The target is an HD domain-containing protein from Bacteroidota.

Target sequence: MEILQENHIAIWEEAKEFLTIRDNDVHTLHSYQLVKLLLDWHAEADREVCLLAIMLHDTGWSRIPEDKILKAFGPNNQYPELTRAHEVYGMEIALGLLEKHGYSKEFIAQVTAIIDGHDTTAEARSLEDSLVKDADKLWRYTPHGVATIGKWFEIEKAEVLDILDGHVLPKLLTPYGKWLAKSFLEVSYTELNASKLIKQ

Starting nanobody, numbered sequentially rather than by an antibody scheme: EVQLVESGGGVVQPGRSLRLSCAASGFDVSIRNLHWVRQAPGKGLEWIGNINAFGIIKYNPSLKSLVTISRDDSTNTLYLQMNSLRAEDTAIYYCARQAQVGGPFRLAYWGKGTLVTVSS

Predicted structure:
Amino acid sequence: MEILQENHIAIWEEAKEFLTIRDNDVHTLHSYQLVKLLLDWHAEADREVCLLAIMLHDTGWSRIPEDKILKAFGPNNQYPELTRAHEVYGMEIALGLLEKHGYSKEFIAQVTAIIDGHDTTAEARSLEDSLVKDADKLWRYTPHGVATIGKWFEIEKAEVLDILDGHVLPKLLTPYGKWLAKSFLEVSYTELNASKLIKQ
Amino acid sequence: EVQLVESGGGVVQPGRSLRLSCAASGFDVSIRNLHWVRQAPGKGLEWIGNINAFGIIKYNPSLKSLVTISRDDSTNTLYLQMNSLRAEDTAIYYCARQAQVGGPFRLAYWGKGTLVTVSS
């Protein structure tokens, strides 16, 4: 099973140069796969728009001072202007890359509209926007996401799962997104607590 | 260099309230997991509570009604509010930062503490 659609490989090779900080490249590939899963339940959604929006959504962090990124990311955001700035930078990078790869002006506008406000707005402006917003939260529920958040904020896995359950889950927009999040949580809580039922 | 400096201790009468401060430098309190711990004379360490990067606060159940933890991100300072102080609250009060230093998470960085003495 290939992670990337064949027609996205060339775009990814350029985009990944903007995604090297704080495992953004790994995060992006996880989120890309999660958008594919959400799209399986939403045949009416524009697949190409969703996949390229999620691929390019975080490229703007490459233009933010690295020491400020964690403080502009998360619930106690101390630099909301930098959170907004990364969205604007991401729109500019997406415009440049997609033009280079022959996408129409109308297509590019749809992608940049999703990148616009992807972290700074709670409500989605389209079905495609809702799928991308959900995928960008869903990666946190994966084993990689749980470990990464624990490392970033120096908290235990159990505490990360509690935060995802209590504070992130209510922010998911789509029914299948919520189903996936709960599915990841159940598996992760089982992994955390299974030893009490097996070892004696 | 990671540093934690507690202040606000001193001698207080029973029944009074006291707010302790912990000034942090070398890291940002807003993205870290910070704890208050105390040690009464001749006793072991007693965990008071913590606040994490998400603003979620947990307390030692035996102290929950007596204390409030808060944080001011703009001044990089952690606070402990203590109410209705009693003689058994006499202790050295420490702030500490949880970190992963070569292994499991632990309280890896500590201040020197501030002494609170509750006496009439």
């Amino acid at each position: 099973m290939e992670i990337l659609q064949e027609n996205h490989i060339a775009i990814w090779e350029e985009a990944k140069e903007f995604l090297t900080i704080r495992d953004n490249d790994v995060h992006t590939l996880h989120s890309y796969q999660l958008v594919k899963l959400l799209l399986d339940w939403h045949a009416e959604a524009d697949r190409e728009v969703c996949l390229l929006a999620i691929m390019l959504h975080d490229t703007g962090w490459s233009r933010i001072p690295e020491d400020k990124i964690l403080k502009a990311f998360g619930p106690n955001n101390q630099y909301p202007e930098l959170t907004r700035a990364h969205e604007v930078y991401g729109m500019e990078i997406a415009l440049g890359l997609l033009e280079k790869h022959g996408y129409s002006k109308e297509f590019i506008a749809q992608v940049t509209a999703i990148i616009d406000g992807h972290d700074t707005t709670a409500e989605a402006r389209s079905l495609e926007d809702s799928l991308v917003k959900d995928a960008d939260k869903l990666w946190r529920y994966t084993p990689h996401g749980v470990a990464t958040i624990g490392k970033w904020f120096e908290i235990e896995k159990a505490e990360v799962l509690d935060i995802l359950d209590g504070h992130v889950l209510p922010k998911l927009l789509t029914p299948y997104g919520k189903w996936l999040a709960k599915s990841f949580l159940e598996v992760s809580y089982t992994e955390l607590n299974a030893s009490k039922l097996i070892k004696q | 260099e990671v540093q934690l400096v507690e202040s606000g201790g001193g001698v207080v009468q029973p029944g009074r309230s006291l707010r302790l401060s912990c000034a942090a430098s070398g890291f940002d309190v807003s993205i870290r997991n910070l704890h208050w711990v105390r040690q009464a004379p001749g006793k072991g360490l007693e965990w008071i509570g913590n606040i994490n990067a998400f603003g979620i606060i947990k307390y030692n159940p035996s102290l929950k009604s007596l204390v409030t933890i808060s944080r001011d991100d703009s001044t990089n300072t952690l606070y402990l509010q203590m109410n209705s102080l009693r003689a058994e609250d006499t202790a050295i009060y420490y702030c500490a930062r949880q970190a992963q230093v070569g292994g499991p998470f632990r309280l890896a960085y500590w201040g020197k503490g501030t002494l609170v003495t509750v006496s009439s």

Every structure and binding outcome here comes from computation, not from experiment.

## Design 1: positions 52 and 105

N52Q+F105H is predicted to weaken binding greatly relative to the starting nanobody, which remains the parent (the best design so far). In the parent, N52 in CDR2 hydrogen-bonds to target E159, and F105 in CDR3 lies against target loop residues E154, I155 and E156. The variant cannot be placed reliably on the target, so its contacts offer no explanation.

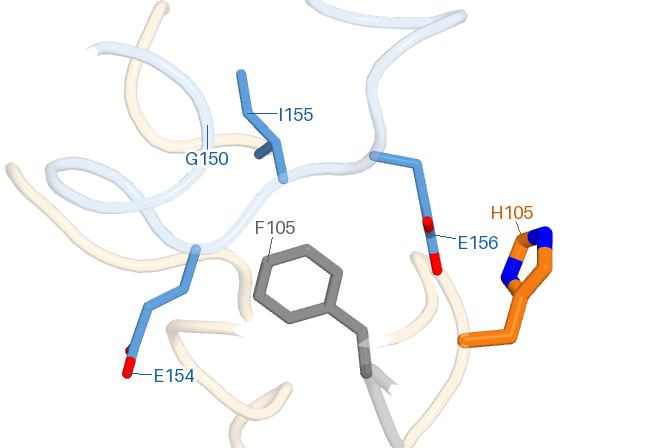
F105H is overlaid on the parent's pose near target E154, I155 and E156, with the old side chain gray, the new one orange and target residues blue. In every panel, a dashed line is a polar contact in that particular model; the text counts only contacts that most of the models share.

## Design 2: positions 100 and 105

With Q100Y+F105L, the modelled interaction gets stronger. Q100 in CDR3 only grazes target E154, whereas tyrosine rests against target K151 and E154 and hydrogen-bonds to E154 through its own backbone. Leucine at 105 keeps the phenylalanine's contacts with target E154, I155 and E156. The added contacts suggest a closer fit around position 100, although neither swap is tested alone. Both are carried forward.

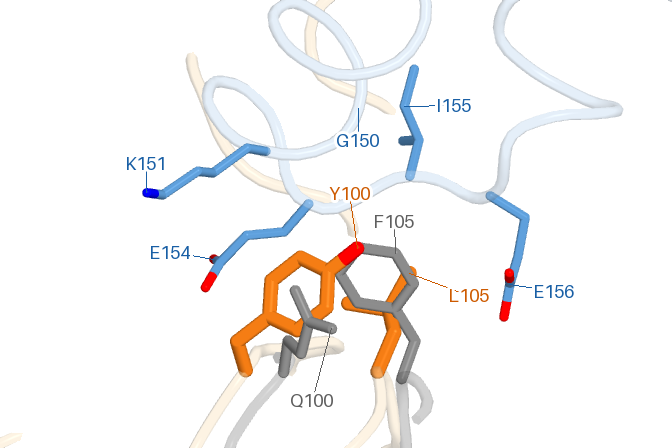
Q100Y+F105L is shown with target K151, E154, I155 and E156.

## Design 3: positions 33 and 54

N33V+F54W is predicted to boost binding. F54 in CDR2 meets a hydrophobic patch formed by target P75, F153 and I163, and the larger tryptophan also reaches target I155 and H167. In CDR1, N33 rests on target I155, while valine only brushes that region. Binder I56 also loses contact with target I163. Broader coverage by the indole ring plausibly outweighs these losses, but the swaps' effects cannot be separated. This design becomes the parent.

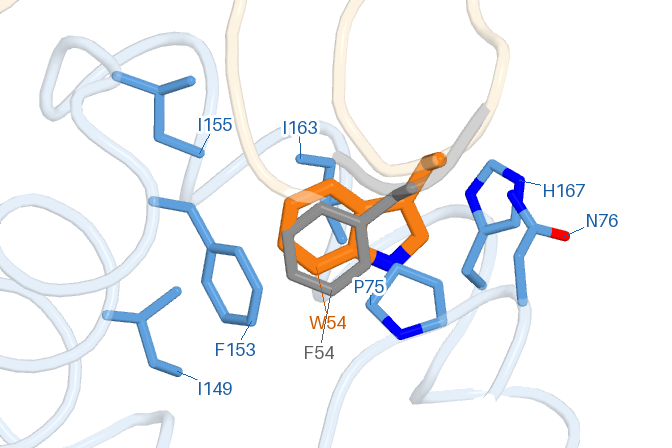
F54W is shown among target P75, F153, I155, I163 and H167.

## Design 4: positions 54 and 99

W54M+A99H is far inferior by the score, and the parent stays. Methionine keeps contact with target P75, F153 and I163 but not with I155 or H167. In CDR3, histidine hydrogen-bonds to target E154, which A99 scarcely reaches. That bond may be too little to offset trading a broad, rigid ring for a flexible chain, or the histidine may carry its own cost.

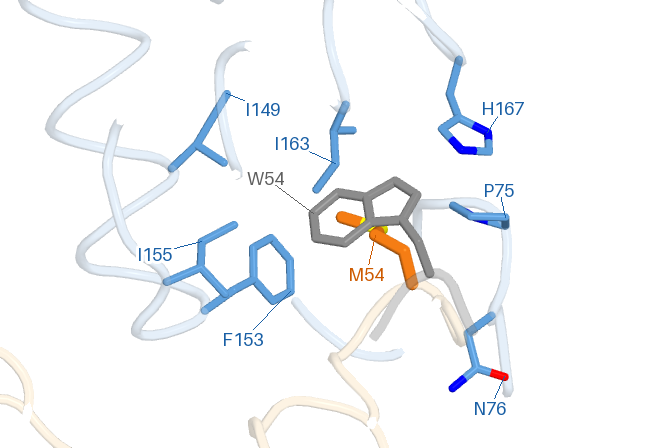
W54M is shown with target P75, F153, I155, I163 and H167.

## Design 5: positions 54 and 105

W54F+L105F restores two starting residues, and the modelled interaction gets much weaker. F54 lacks the tryptophan's contacts with target I155 and H167, while F105 touches the same target residues as leucine. Elsewhere, binder Y100 loses its backbone hydrogen bond to target E154, and binder D73 gains contact with target Q78. Reduced coverage of the hydrophobic patch and a shifted CDR3 could both contribute. Neither swap is kept.

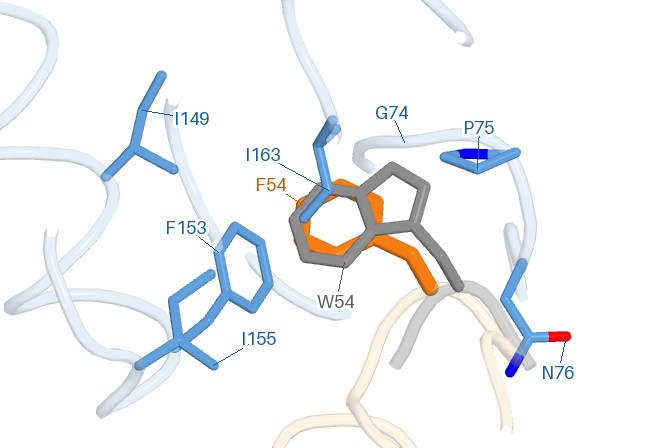
W54F is shown beside target P75, F153, I155 and I163.

## Design 6: positions 30 and 33

S30R+V33R is predicted to diminish binding sharply and is set aside. Both CDR1 residues make only light contact in the parent, S30 with target Q78 and V33 with target F153, E154 and I155. Long, charged arginines may be hard to accommodate here, but without a dependable model of the complex this is conjecture.

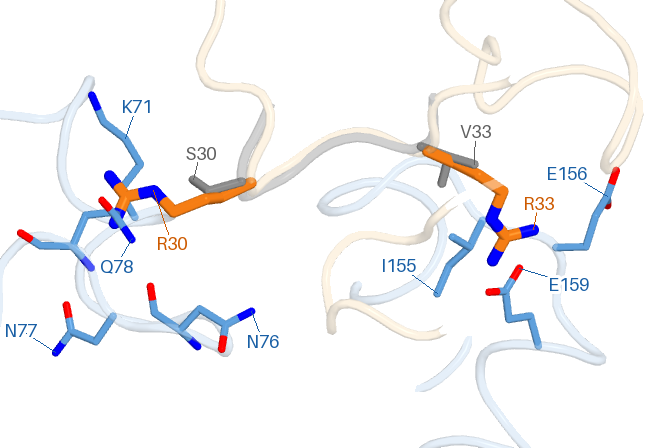
S30R+V33R is overlaid on the parent's pose near target N76, Q78, I155 and E159.

## Design 7: positions 55 and 98

By the score, G55S+Q98I is far inferior to the parent, which is retained. Serine in CDR2 adds a hydrogen bond to target N76, where glycine has no stable contact. Isoleucine's nonpolar side chain, however, cannot reproduce the hydrogen bond from Q98 to the backbone of target E154. Binder Y100 and L105 also lose their hold on E154. New contacts form from binder D73, A99 and Y100 to target Q78, E154 and I155, respectively, but they apparently do not compensate for the disturbance to CDR3.

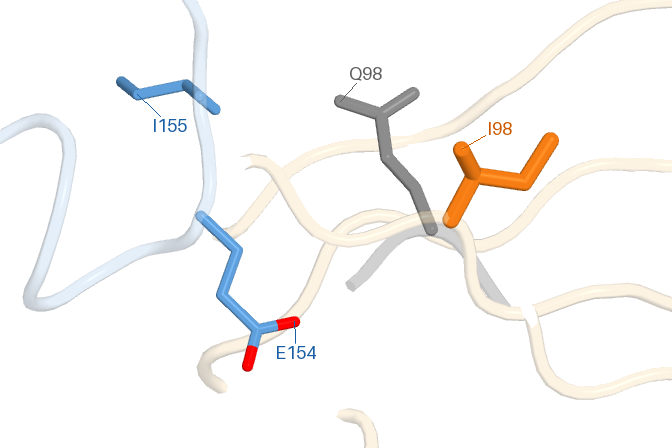
Q98I is shown next to target E154 and I155.

## Design 8: positions 97 and 99

The modelled interaction gets much weaker with R97G+A99E, so the parent stands. The swaps remove the arginine that forms a salt bridge with target E154 and put an acid at position 99, which borders that same glutamate. Charge repulsion and a more flexible CDR3 are reasonable suspects, though the variant's binding geometry is too uncertain to confirm either.

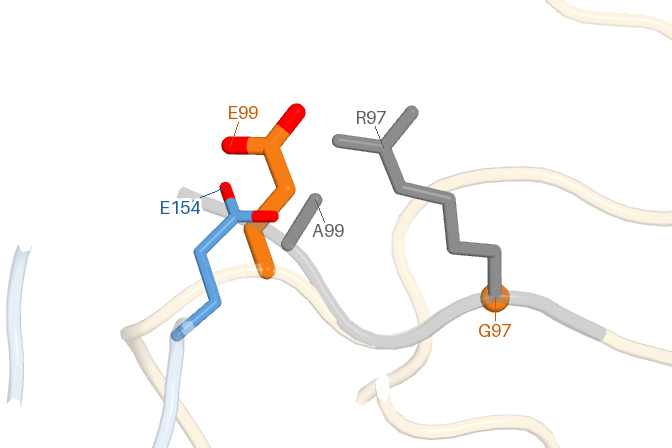
R97G+A99E is superimposed on the parent's pose beside target E154.

## Design 9: positions 30 and 32

S30D+R32M is predicted to weaken binding greatly and is not kept. In the parent, S30 only skims target Q78, but R32 in CDR1 forms a salt bridge with target E154 and a hydrogen bond to the backbone of target W152. Methionine's side chain can supply neither. That loss is a likely cause, although no reliable placement emerges for the variant.

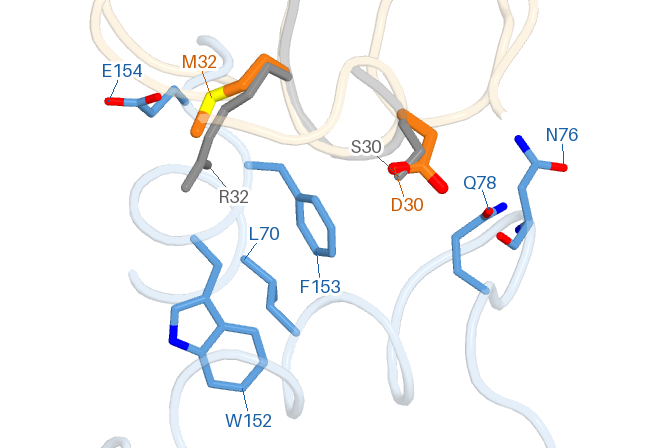
S30D+R32M is laid onto the parent's pose with target Q78, W152 and E154.

## Design 10: positions 28 and 30

D28F+S30L proves far inferior by the score, leaving the parent unchanged. Phenylalanine in CDR1 still lies against target K71 but gives up the salt bridge made by D28. Leucine contacts target N76 and Q78 more fully than serine does. Nonpolar contact with these polar side chains seems a poor exchange for a charge pair.

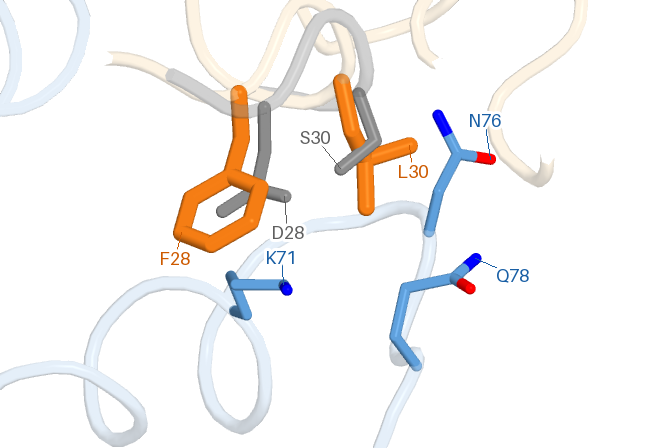
D28F+S30L is shown with target K71, N76 and Q78.

## Design 11: positions 54 and 98

With W54F+Q98R, the modelled interaction gets weaker, and neither swap is adopted. Phenylalanine again falls short of target I155 and H167. Arginine preserves the hydrogen bond from position 98 to the backbone of target E154 and adds a salt bridge to target E159, while binder N52 loses its bond to E159. The new charge pair may soften the loss at position 54, but it appears to replace an existing interaction.

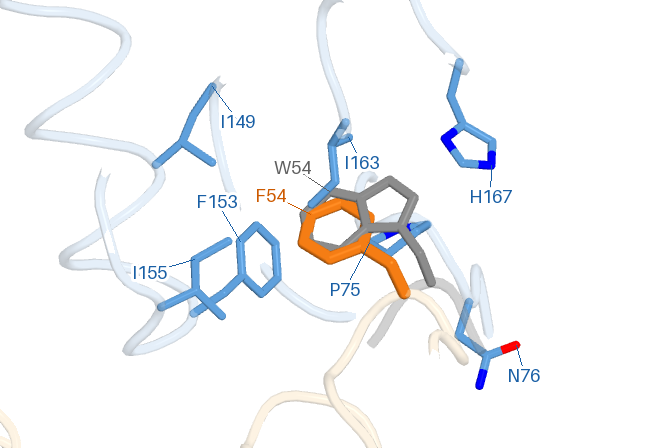
W54F is shown among target P75, F153, I155, I163 and H167.

## Design 12: positions 33 and 100

V33W+Y100G is predicted to diminish binding substantially, and the parent is kept. Tryptophan adds bulk where V33 lightly meets target F153, E154 and I155, and glycine removes the ring that rests on target E154. Crowding in CDR1 or a looser CDR3 could be responsible, but the variant has no trustworthy bound structure to distinguish them.

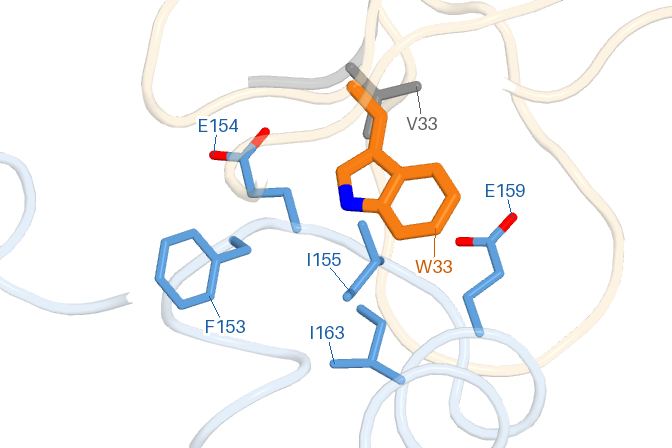
V33W is shown near target F153, E154, I155 and E159.

## Design 13: positions 32 and 54

The score puts R32G+W54V far below the parent, and both swaps are dropped. Glycine removes the side chain that bonds to target W152 and E154, and valine is probably too short to span the target surface from P75 to H167 as tryptophan does. This reading rests on the parent's contacts, since the variant's position on the target is unresolved.

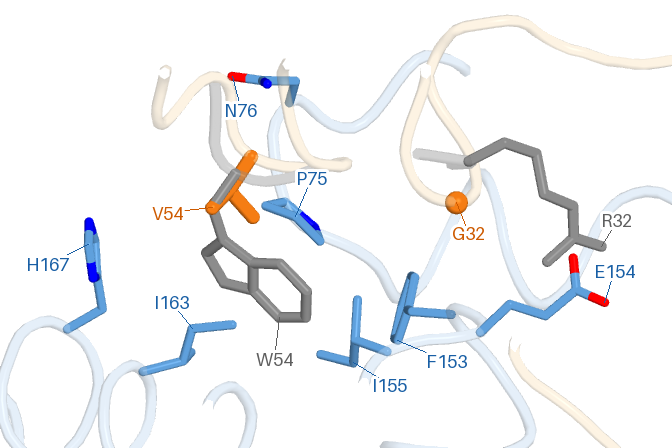
R32G+W54V is overlaid on the parent's pose with target P75, F153, E154 and H167.

## Design 14: positions 28 and 54

D28W+W54M makes the modelled interaction much weaker and is not carried forward. W28 touches target K71 but cannot pair with its charge. M54 retains target P75 and I163 while losing F153, I155 and H167. A new hydrogen bond from its backbone to target N76, and contact between binder D73 and target Q78, seem insufficient to cover these losses.

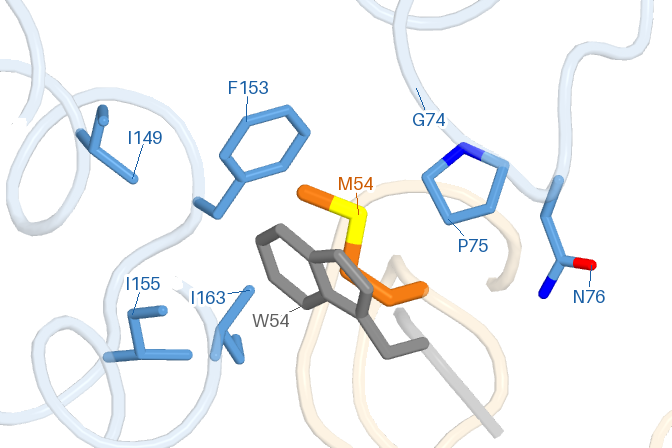
W54M is shown beside target P75, N76, F153, I155 and I163.

## Design 15: positions 28 and 54

D28Y+W54L is predicted to weaken binding by a large margin, so the parent remains. Tyrosine contacts target K71 and replaces the salt bridge with a hydrogen bond. Leucine reaches target P75 and I163 but not F153, I155 or H167. A neutral partner may serve the lysine less well than an acid, and hydrophobicity without breadth may be inadequate at position 54.

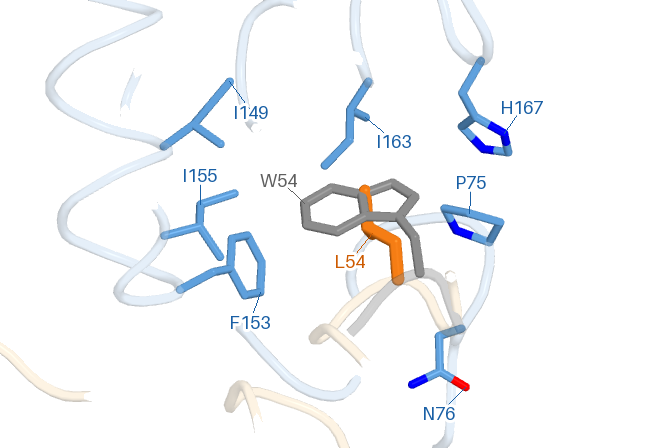
W54L is shown with target P75, F153, I155, I163 and H167.

## Design 16: positions 52 and 54

N52H+W54F is greatly inferior by the score and is set aside. Histidine lies against target I155 and I163 but lacks the asparagine's hydrogen bond to target E159. F54 loses target I155 and H167, while gaining contact with target G74 and a backbone hydrogen bond to target N76. The rearranged contacts apparently cannot replace the polar bond and the tryptophan's reach together.

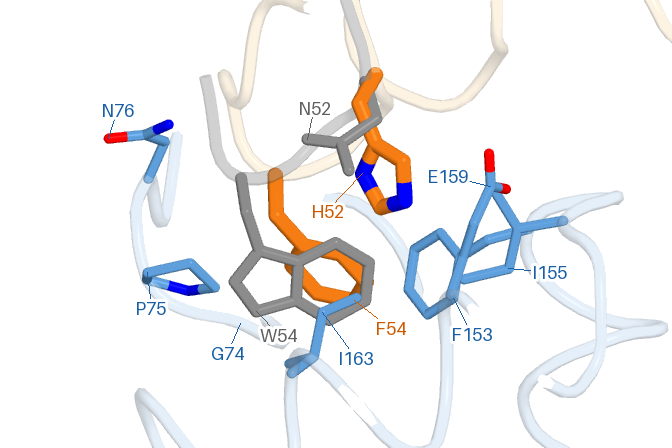
N52H+W54F is shown among target G74, P75, N76, I155, E159 and I163.

## Design 17: positions 30 and 99

S30D+A99V is predicted to diminish binding, and the parent is retained. Aspartate turns a glancing contact with target Q78 into a closer, hydrogen-bonded one. Valine, like alanine, hardly meets target E154. Nearby, binder L105 loses target E154 and I155, while binder Y100 gains target I155 and E156. This CDR3 shift may cost more than the new bond provides, though the contacts do not clearly explain the result.

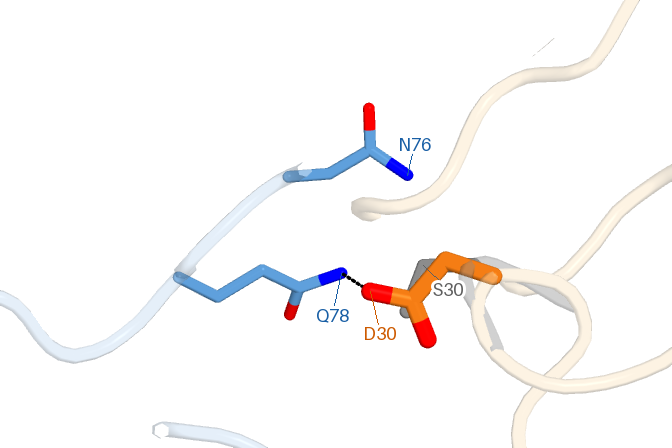
S30D is shown next to target N76 and Q78.

## Overall design and target preferences

The best design is design 3, which carries N33V+F54W+Q100Y+F105L. It is predicted to bind far more strongly than the starting nanobody, and its interface is modelled with moderate confidence.

Final sequence: EVQLVESGGGVVQPGRSLRLSCAASGFDVSIRVLHWVRQAPGKGLEWIGNINAWGIIKYNPSLKSLVTISRDDSTNTLYLQMNSLRAEDTAIYYCARQAYVGGPLRLAYWGKGTLVTVSS

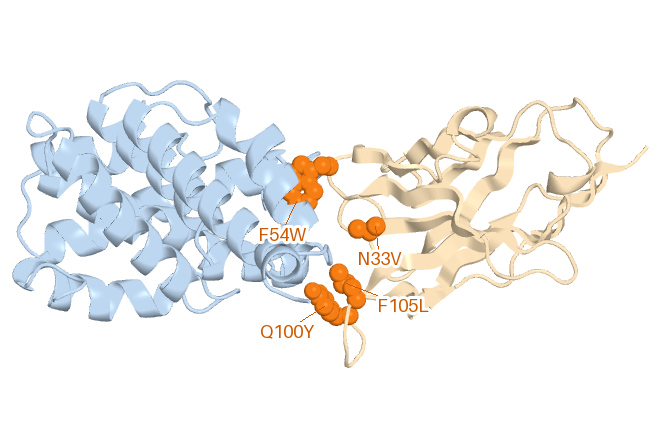
The whole complex is shown with the target pale blue, the binder pale orange and the side chains that differ from the start as orange spheres.

The predictions favor a broad aromatic side chain at binder position 54, where tryptophan covers target P75, F153, I155, I163 and H167. Binder I31 and A53 add nonpolar contact with target F153, and binder I56 meets target H167. Target E154 is the polar focus, best served by binder arginines at 32 and 97, a hydrogen-bond donor such as glutamine at 98, and Y100 and L105 lying along the target loop. An acid at binder position 28 pairs with target K71, and a small amide at 52 bonds to target E159.

Because the swaps come in pairs, preferences at single positions remain inferences. With that limit, the predictions favor keeping binder positions 30, 33 and 99 small. They argue against shrinking W54, removing R32 or R97, placing an acid beside target E154, or trading existing salt bridges and hydrogen bonds for nonpolar bulk.